Interviewer: The target is a WG repeat-containing protein from Bacteroidota, possibly a single domain of it. Its sequence: MIRFSLLFLLAFLACQSNIAQNAPEPLVLQEDPASGQYGYADATGKVQIAAGKYAYCMTDTFRTHAIVRLRTQPKWVVIDRQERVLYEVFPYDNGPDYPSEGLFRIMVDGKIGYADGETFEIVIQPQFGCAYPFEGGQARVSYDCQSVQDGEYTSWESASWQYVDRQGVVK

The starting design is a 64-residue minibinder: VEYPREFRAAMRRYEAARRRGRPADPFEIMAEIIAGYPAKKRRRLMKLFLRYMHERNRENGRFR

Computed backbone of the complex, before any changes:
């Protein structure tokens, strides 16, 4: 009884250790002191993303995803470890959207959805024309809205506002 | 709340460019203003500035 439990526990720990060995080592933010530009290096200090490839590197520890600013366009995007652009971060006055109740707004093909602020996983697929930050466990959204200019500001107008919950249910 | 003077300088330059009908990017303006600062101070001020821009516009329910 006790001897089987000990052996089973050791095998379990060894299995979990092997799974952890497959996770990529994090990249750390690296600044070029001459230019003041940012990139990413691995734990050995080897440059993996050259300083200045992006206009800015928002993420300090690049585990699986990073928020960066593109150099050729005024856009904040999320990239993976292969530097594939996964989605745009919703641009709030040319800055990136920030999590509200753990979710932040993202854009794909002009549609707005929500991603998890810690994992960067898409929680609500890009589908809305207009979408507000989460408040009180839901977010005000519309599939059919218009942008209205008010001086230097934009606001949204719609005759058909709805609410989405954290599970993506629209009511 | 008292904001760093660099934020006001960035916003003055941004608003001046807007009044002249010129495209302007507050991120690039701030980057230029803080370019001569020590690395840790540049990082801290830029992150605070981007948060400031977001919170300012979120409270108004409008964006640029």
């Amino acid at each position: 009884m006790i001897r089987f439990s000990l052996l089973f526990l050791l095998a379990f720990l060894a299995c979990q250790s092997n799974i952890a060995q497959n996770a990529p080592e994090p990249l750390v933010l690296q600044e070029d002191p001459a230019s003041g530009q940012y990139g990413y290096a691995d734990a050995t200090g080897k440059v993996q993303i050259a300083a200045g490839k992006y206009a800015y590197c928002m993420t300090d520890t690049f585990r699986t995803h990073a928020i960066v600013r593109l150099r050729t366009q005024p856009k904040w995007v999320v990239i993976d470890r292969q530097e594939r652009v996964l989605y745009e971060v919703f641009p709030y006055d040319n800055g990136p959207d920030y999590p509200s109740e753990g979710l932040f707004r993202i854009m794909v093909d002009g549609k707005i959805g929500y991603a998890d602020g810690e994992t960067f996983e898409i929680v609500i697929q890009p589908q809305f024309g207009c979408a507000y930050p989460f408040e009180g466990g839901q977010a005000r959204v519309s599939y059919d809205c218009q942008s209205v200019q008010d001086g230097e500001y934009t606001s949204w107008e719609s005759a058909s506002w709805q609410y989405v919950d954290r599970q993506g249910v629209v009511k | 709340v008292e904001y760093p003077r660099e934020f006001r300088a960035a916003m003055r330059r941004y608003e001046a460019a807007r009044r002249r009908g010129r495209p302007a990017d507050p991120f690039e303006i701030m980057a230029e203003i803080i370019a001569g600062y020590p690395a840790k101070k540049r990082r801290r001020l830029m992150k605070l500035f981007l948060r400031y821009m977001h919170e300012r516009n979120r409270e108004n329910g409008r964006f640029r």

What is the site like?

Designer: Its strands and loops mix aromatic residues, including the target's Tyr56, Trp76 and Tyr98, with charged ones such as Asp60 and Arg69. All structures and binding effects here are computed estimates, untested by experiment.

Interviewer: Each step substitutes binder residues in the current lead, the best design so far. Is a variant with methionine in place of Lys47 and leucine in place of His54 worse?

Designer: No, predicted binding is comparable, so the lead stays. These third-helix substitutions give up a salt bridge to the target's Asp60 and hydrogen bonds to its Met58, Asp97 and Tyr98, but retain packing.

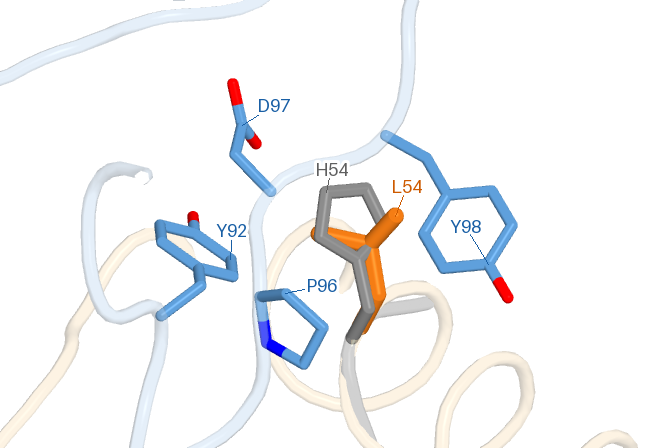
Leucine in place of His54 near target Tyr92 and Tyr98, with old side chain gray, new orange and target blue. Each close-up shows one of several predicted models, with close polar atoms joined by dashes; some don't hold up in repeat predictions, and the text doesn't count them.

Interviewer: Is tyrosine in place of Asp25, with glutamate in place of Arg42, bad news?

Designer: Neither good nor bad, by prediction. Salt bridges to the target's Arg69 and Glu31 go, but the tyrosine rests against its Pro74 and Asn94. Binder Glu28 picks up Arg69, perhaps compensating.

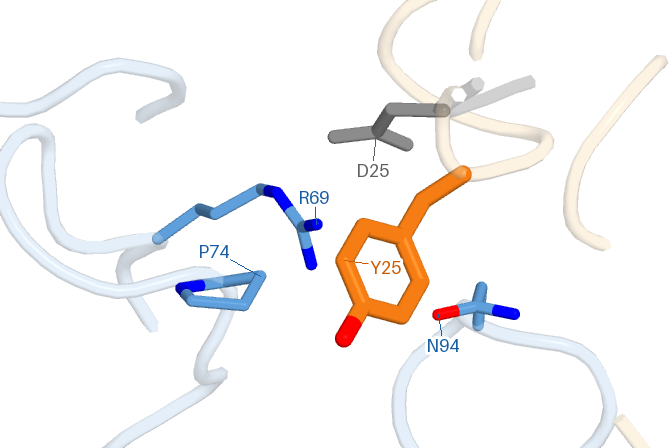
Tyrosine in place of Asp25, near target Arg69, Pro74 and Asn94.

Interviewer: Say whether glutamine in place of Pro26, with valine in place of Leu50, raises binding.

Designer: It doesn't; predicted binding falls. Position 26 still touches the target's Asn94, while the shorter valine trades its Met58 and Trp76 for Pro96. Either substitution could be responsible.

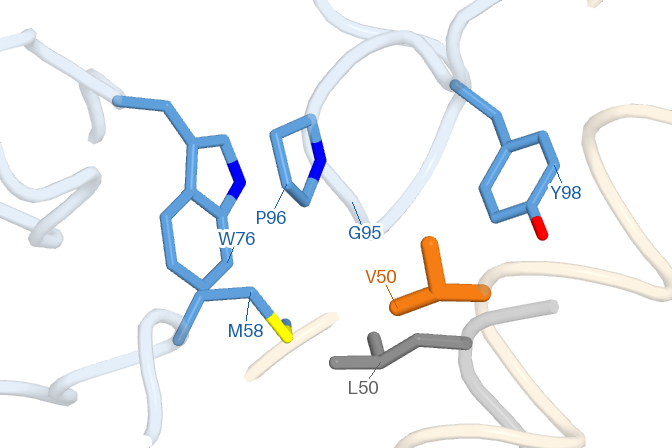
Valine in place of Leu50, near target Met58, Trp76 and Pro96.

Interviewer: Comment on whether tyrosine in place of Phe27 favours binding.

Designer: It strongly disfavours it in the model. This second-helix ring leaves the target's Ala55 and Tyr56 and hydrogen-bonds to its Asn94 backbone. Accommodating the hydroxyl may displace the ring in this design.

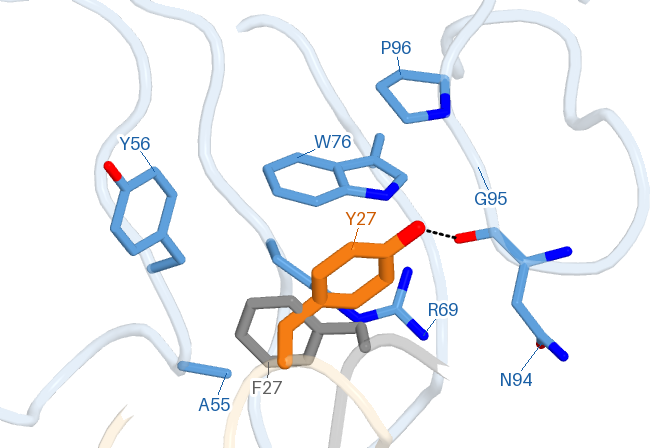
Tyrosine in place of Phe27, near target Tyr56, Trp76 and Asn94.

Interviewer: Is the binder worse with proline in place of Phe63 and phenylalanine in place of Arg64?

Designer: No, it is predicted to be comparable. The tail loses its salt bridge to the target's Glu152, but the new phenylalanine lies against its Phe90 and Trp156, suggesting an interchangeable arrangement.

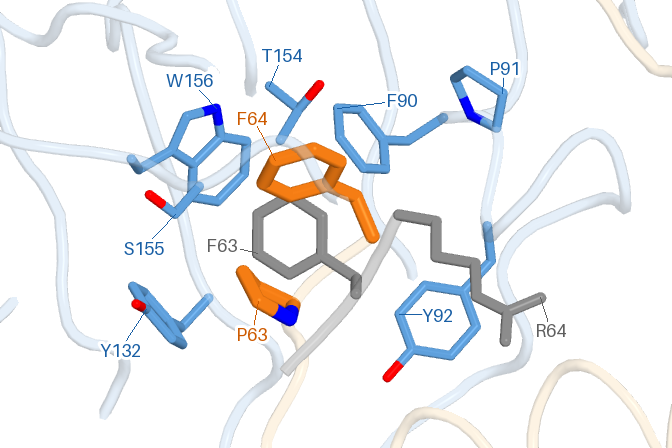
Proline in place of Phe63 and phenylalanine in place of Arg64 near target Phe90 and Trp156, old binder overlaid on the new pose.

Interviewer: Is alanine in place of Tyr14, with methionine in place of Phe63, bad news?

Designer: Neither good nor bad, computationally. Tyr14, in the first helix, only grazed the target's Asp93. Methionine keeps hydrophobic contact, exchanging the target's Thr154 and Trp156 for Tyr132 and Pro133.

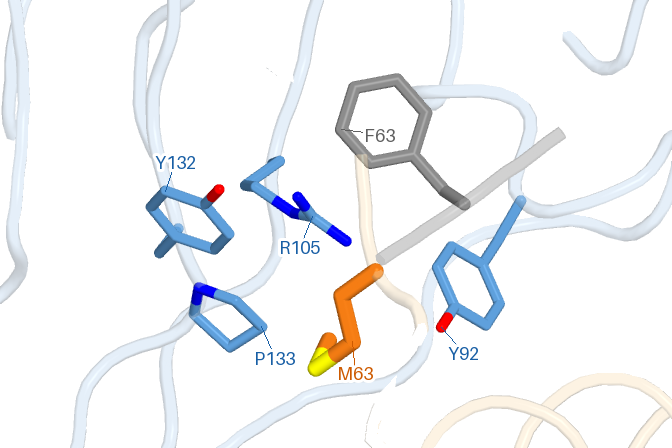
Methionine in place of Phe63 near target Tyr92, Tyr132 and Pro133, old binder overlaid on the new pose.

Interviewer: Say whether leucine in place of His54, alone, raises binding.

Designer: It doesn't; it lowers predicted binding. Leucine keeps histidine's neighbours but cannot make its hydrogen bonds to the target's Asp97 and Tyr98, and lacks a flat ring. The contacts don't explain why the earlier pairing escaped this cost.

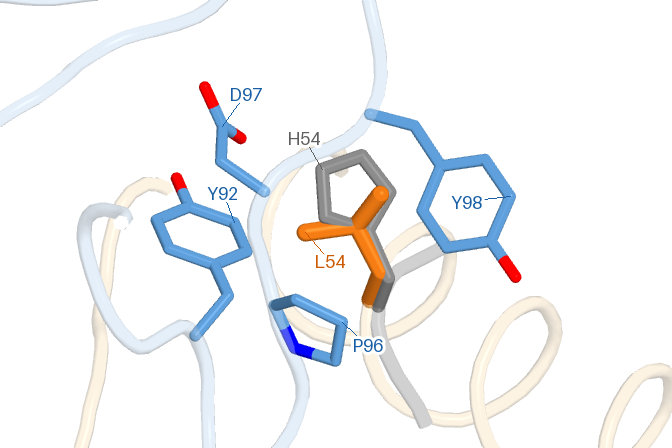
Leucine in place of His54, near target Tyr92, Asp97 and Tyr98.

Interviewer: Does glutamate in place of Leu50 favour or disfavour binding?

Designer: It heavily disfavours predicted binding. Contact with the target's Trp76 disappears, despite a new hydrogen bond to its Tyr56. A charge probably sits badly on this hydrophobic patch.

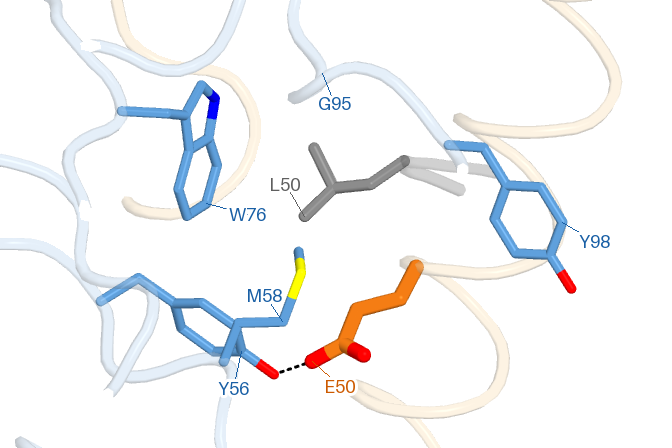
Glutamate in place of Leu50, near target Tyr56, Met58 and Trp76.

Interviewer: Is the variant with tyrosine in place of His54 worse?

Designer: No, it is predicted to be better and becomes the current lead. Histidine's hydrogen bonds vanish, yet tyrosine still nestles against the target's Tyr92 and Tyr98. A larger aromatic surface may matter more than those bonds.

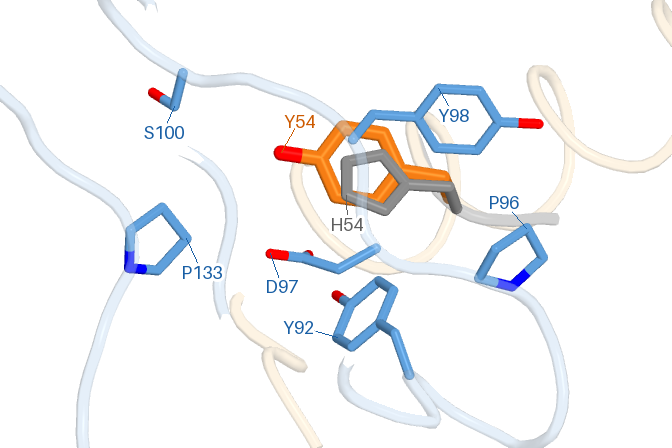
Tyrosine in place of His54, near target Tyr92, Asp97 and Tyr98.

Interviewer: Is tyrosine in place of Phe27, with tyrosine in place of Arg43, bad news?

Designer: No, the prediction is good news, and both join Tyr54 in the current lead. Position 43 loses its salt bridge to the target's Asp60 but extends its packing from Leu29 and Tyr38 to Tyr56 and Cys57. Tyr27 this time retains the target's Tyr56 and hydrogen-bonds to its Ala55 backbone. Its effect seems to depend on context, and neither substitution can take sole credit.

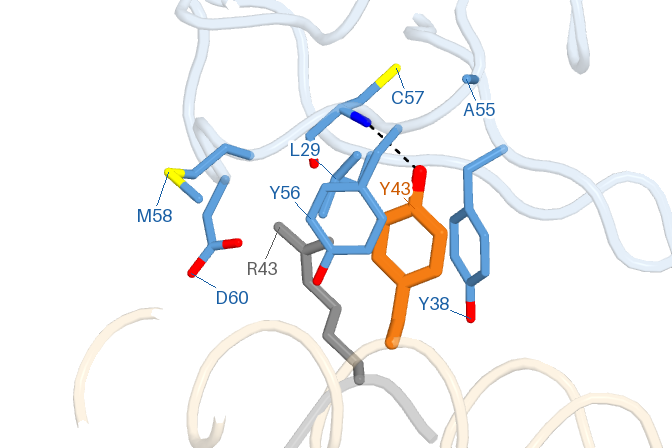
Tyrosine in place of Arg43, near target Leu29, Tyr38, Tyr56 and Cys57.

Interviewer: Say whether isoleucine in place of Arg62 raises binding.

Designer: It doesn't; predicted binding is flat. Both touch the target's Tyr153, so this tail position apparently needs no charge.

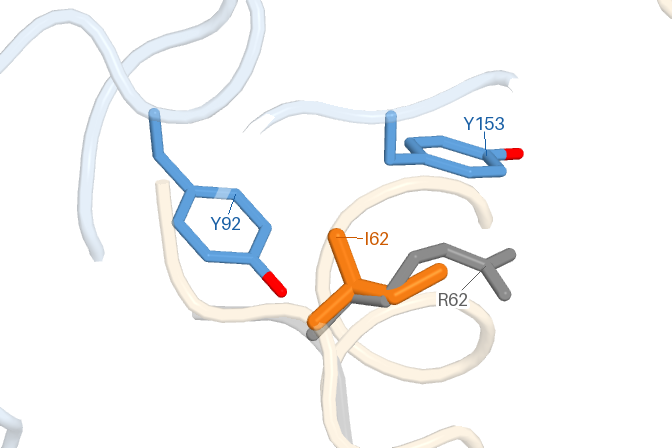
Isoleucine in place of Arg62, near target Tyr92 and Tyr153.

Interviewer: Comment on tryptophan in place of Leu50, with proline in place of Arg58.

Designer: They greatly disfavour predicted binding, leaving no reliable pose. The original residues touched the target's Trp76 and Ser100, respectively. Tryptophan might crowd the interface, or proline might disrupt the third helix.

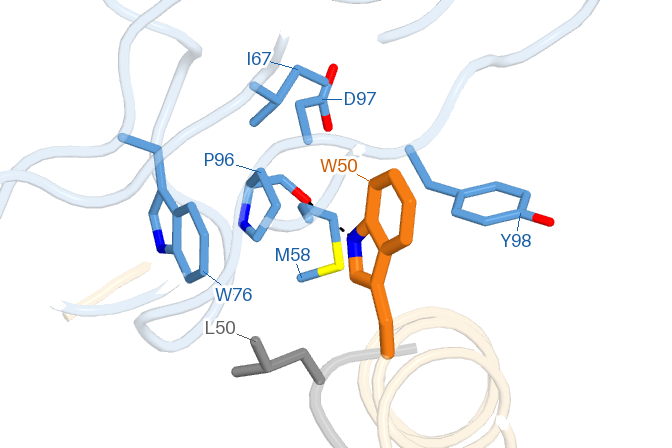
Tryptophan in place of Leu50, near target Met58, Trp76 and Tyr98.

Interviewer: Is the binder worse with glycine in place of Tyr54?

Designer: Yes, far worse in the model. Without a side chain it hardly reaches the target's Tyr98, and glycine may also loosen the helix.

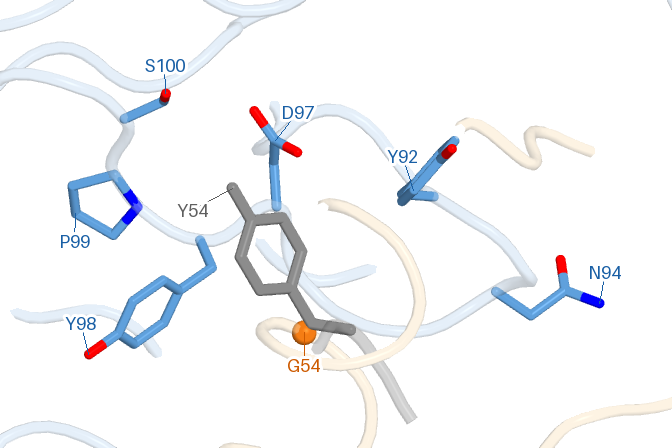
Glycine in place of Tyr54, near target Tyr92 and Tyr98.

Interviewer: Is alanine in place of Arg19 bad news?

Designer: Neither good nor bad, by prediction. Contact with the target's Glu152 fades, so it probably contributes little.

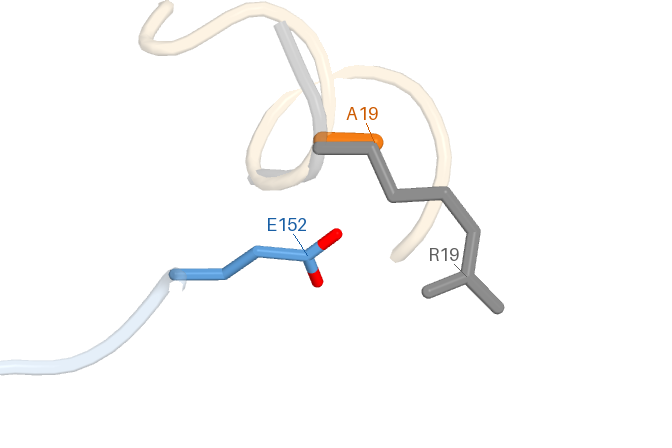
Alanine in place of Arg19, near target Glu152.

Interviewer: Say whether aspartate in place of Tyr27 raises binding.

Designer: It doesn't; predicted binding drops sharply. Aspartate forms a salt bridge with the target's Arg69 but abandons its Tyr56 and Trp76. Charge pairing seems a poor replacement for ring packing.

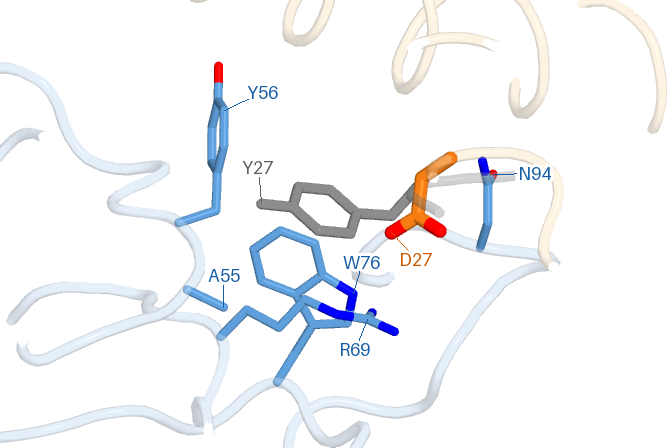
Aspartate in place of Tyr27, near target Tyr56, Arg69 and Trp76.

Interviewer: Does isoleucine in place of Tyr54 favour or disfavour binding?

Designer: It strongly disfavours predicted binding, and the placement becomes uncertain. Together with the leucine result, this suggests that hydrophobicity alone is insufficient beside the target's Tyr98.

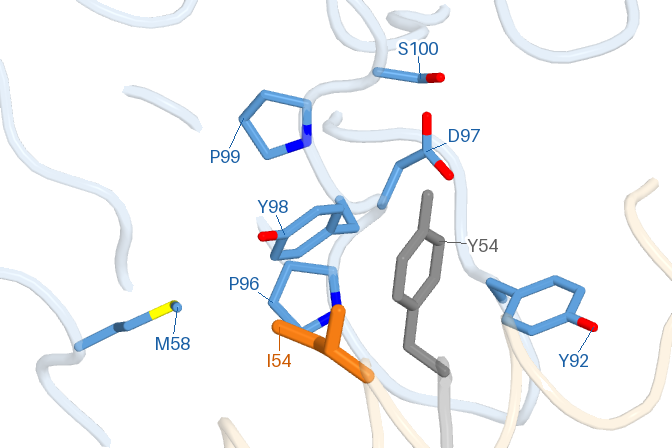
Isoleucine in place of Tyr54, near target Tyr92 and Tyr98.

Interviewer: Is the variant with glutamate in place of Arg22 worse?

Designer: No, predicted binding is comparable. Neither residue in this loop holds a lasting target contact, which probably makes the charge reversal harmless.

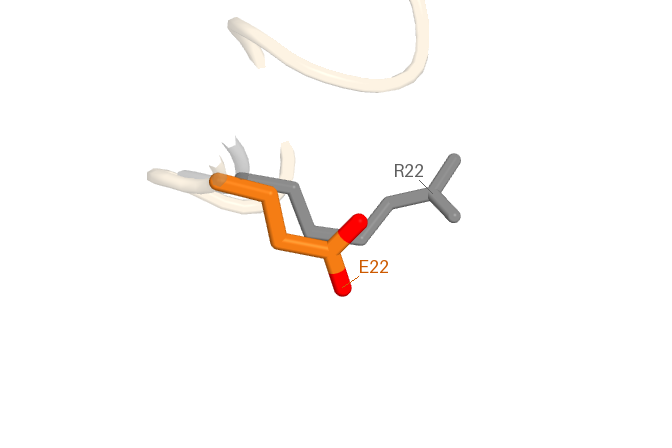
Glutamate in place of Arg22, with no target residue close enough to draw.

Interviewer: Is valine in place of Arg62 bad news?

Designer: Neither good nor bad, in the model. Packing against the target's Tyr153 gives way to a backbone hydrogen bond with its Tyr92, again suggesting a tolerant position.

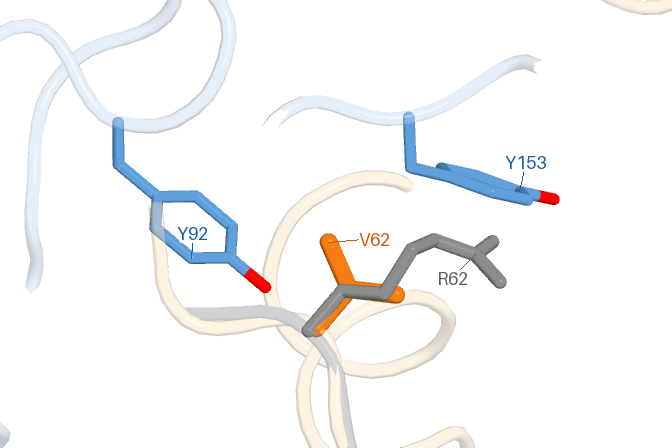
Valine in place of Arg62, near target Tyr92 and Tyr153.

Interviewer: Say whether glutamate in place of Tyr14, with arginine in place of Ala39, raises binding.

Designer: It doesn't; predicted binding falls steeply, although arginine gains a salt bridge to the target's Glu31. Glutamate loses tyrosine's contact with the target's Asp93 and might be repelled by it, or arginine might crowd the spot alanine filled beside its Gly36. The two effects can't be separated.

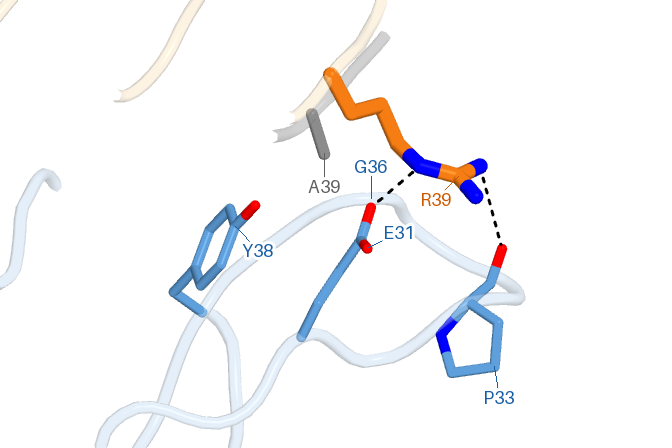
Arginine in place of Ala39, near target Glu31, Pro33 and Gly36.

Interviewer: Which design is best overall?

Designer: The one with tyrosine in place of Phe27, Arg43 and His54. It is predicted to bind far better than the start, with a confidently modelled interface: VEYPREFRAAMRRYEAARRRGRPADPYEIMAEIIAGYPAKKRYRLMKLFLRYMYERNRENGRFR

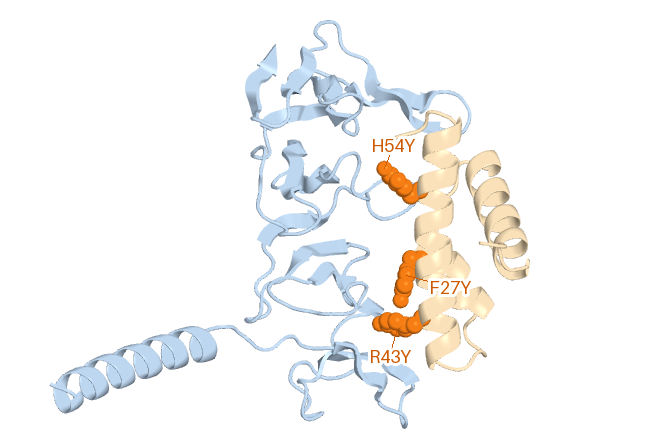
The final complex, target pale blue and binder pale orange, with side chains that differ from the start as orange spheres.

Interviewer: What does this target want from a binder?

Designer: The predictions favour aromatic and hydrophobic packing from the second and third helices. Binder position 54 wants a ring, preferably tyrosine, against the target's Tyr98. Position 27 wants one against the target's Tyr56, Arg69 and Trp76, with tyrosine favoured only alongside binder Tyr43 and Tyr54. Tyr43 covers the target's Leu29 and Tyr38, and leucine suits position 50 beside its Trp76. Binder positions 19, 22 and 62 look tolerant.

The predictions argue against acidic residues at 27 or 50, against glycine, leucine or isoleucine at 54, and against sacrificing ring packing for a salt bridge.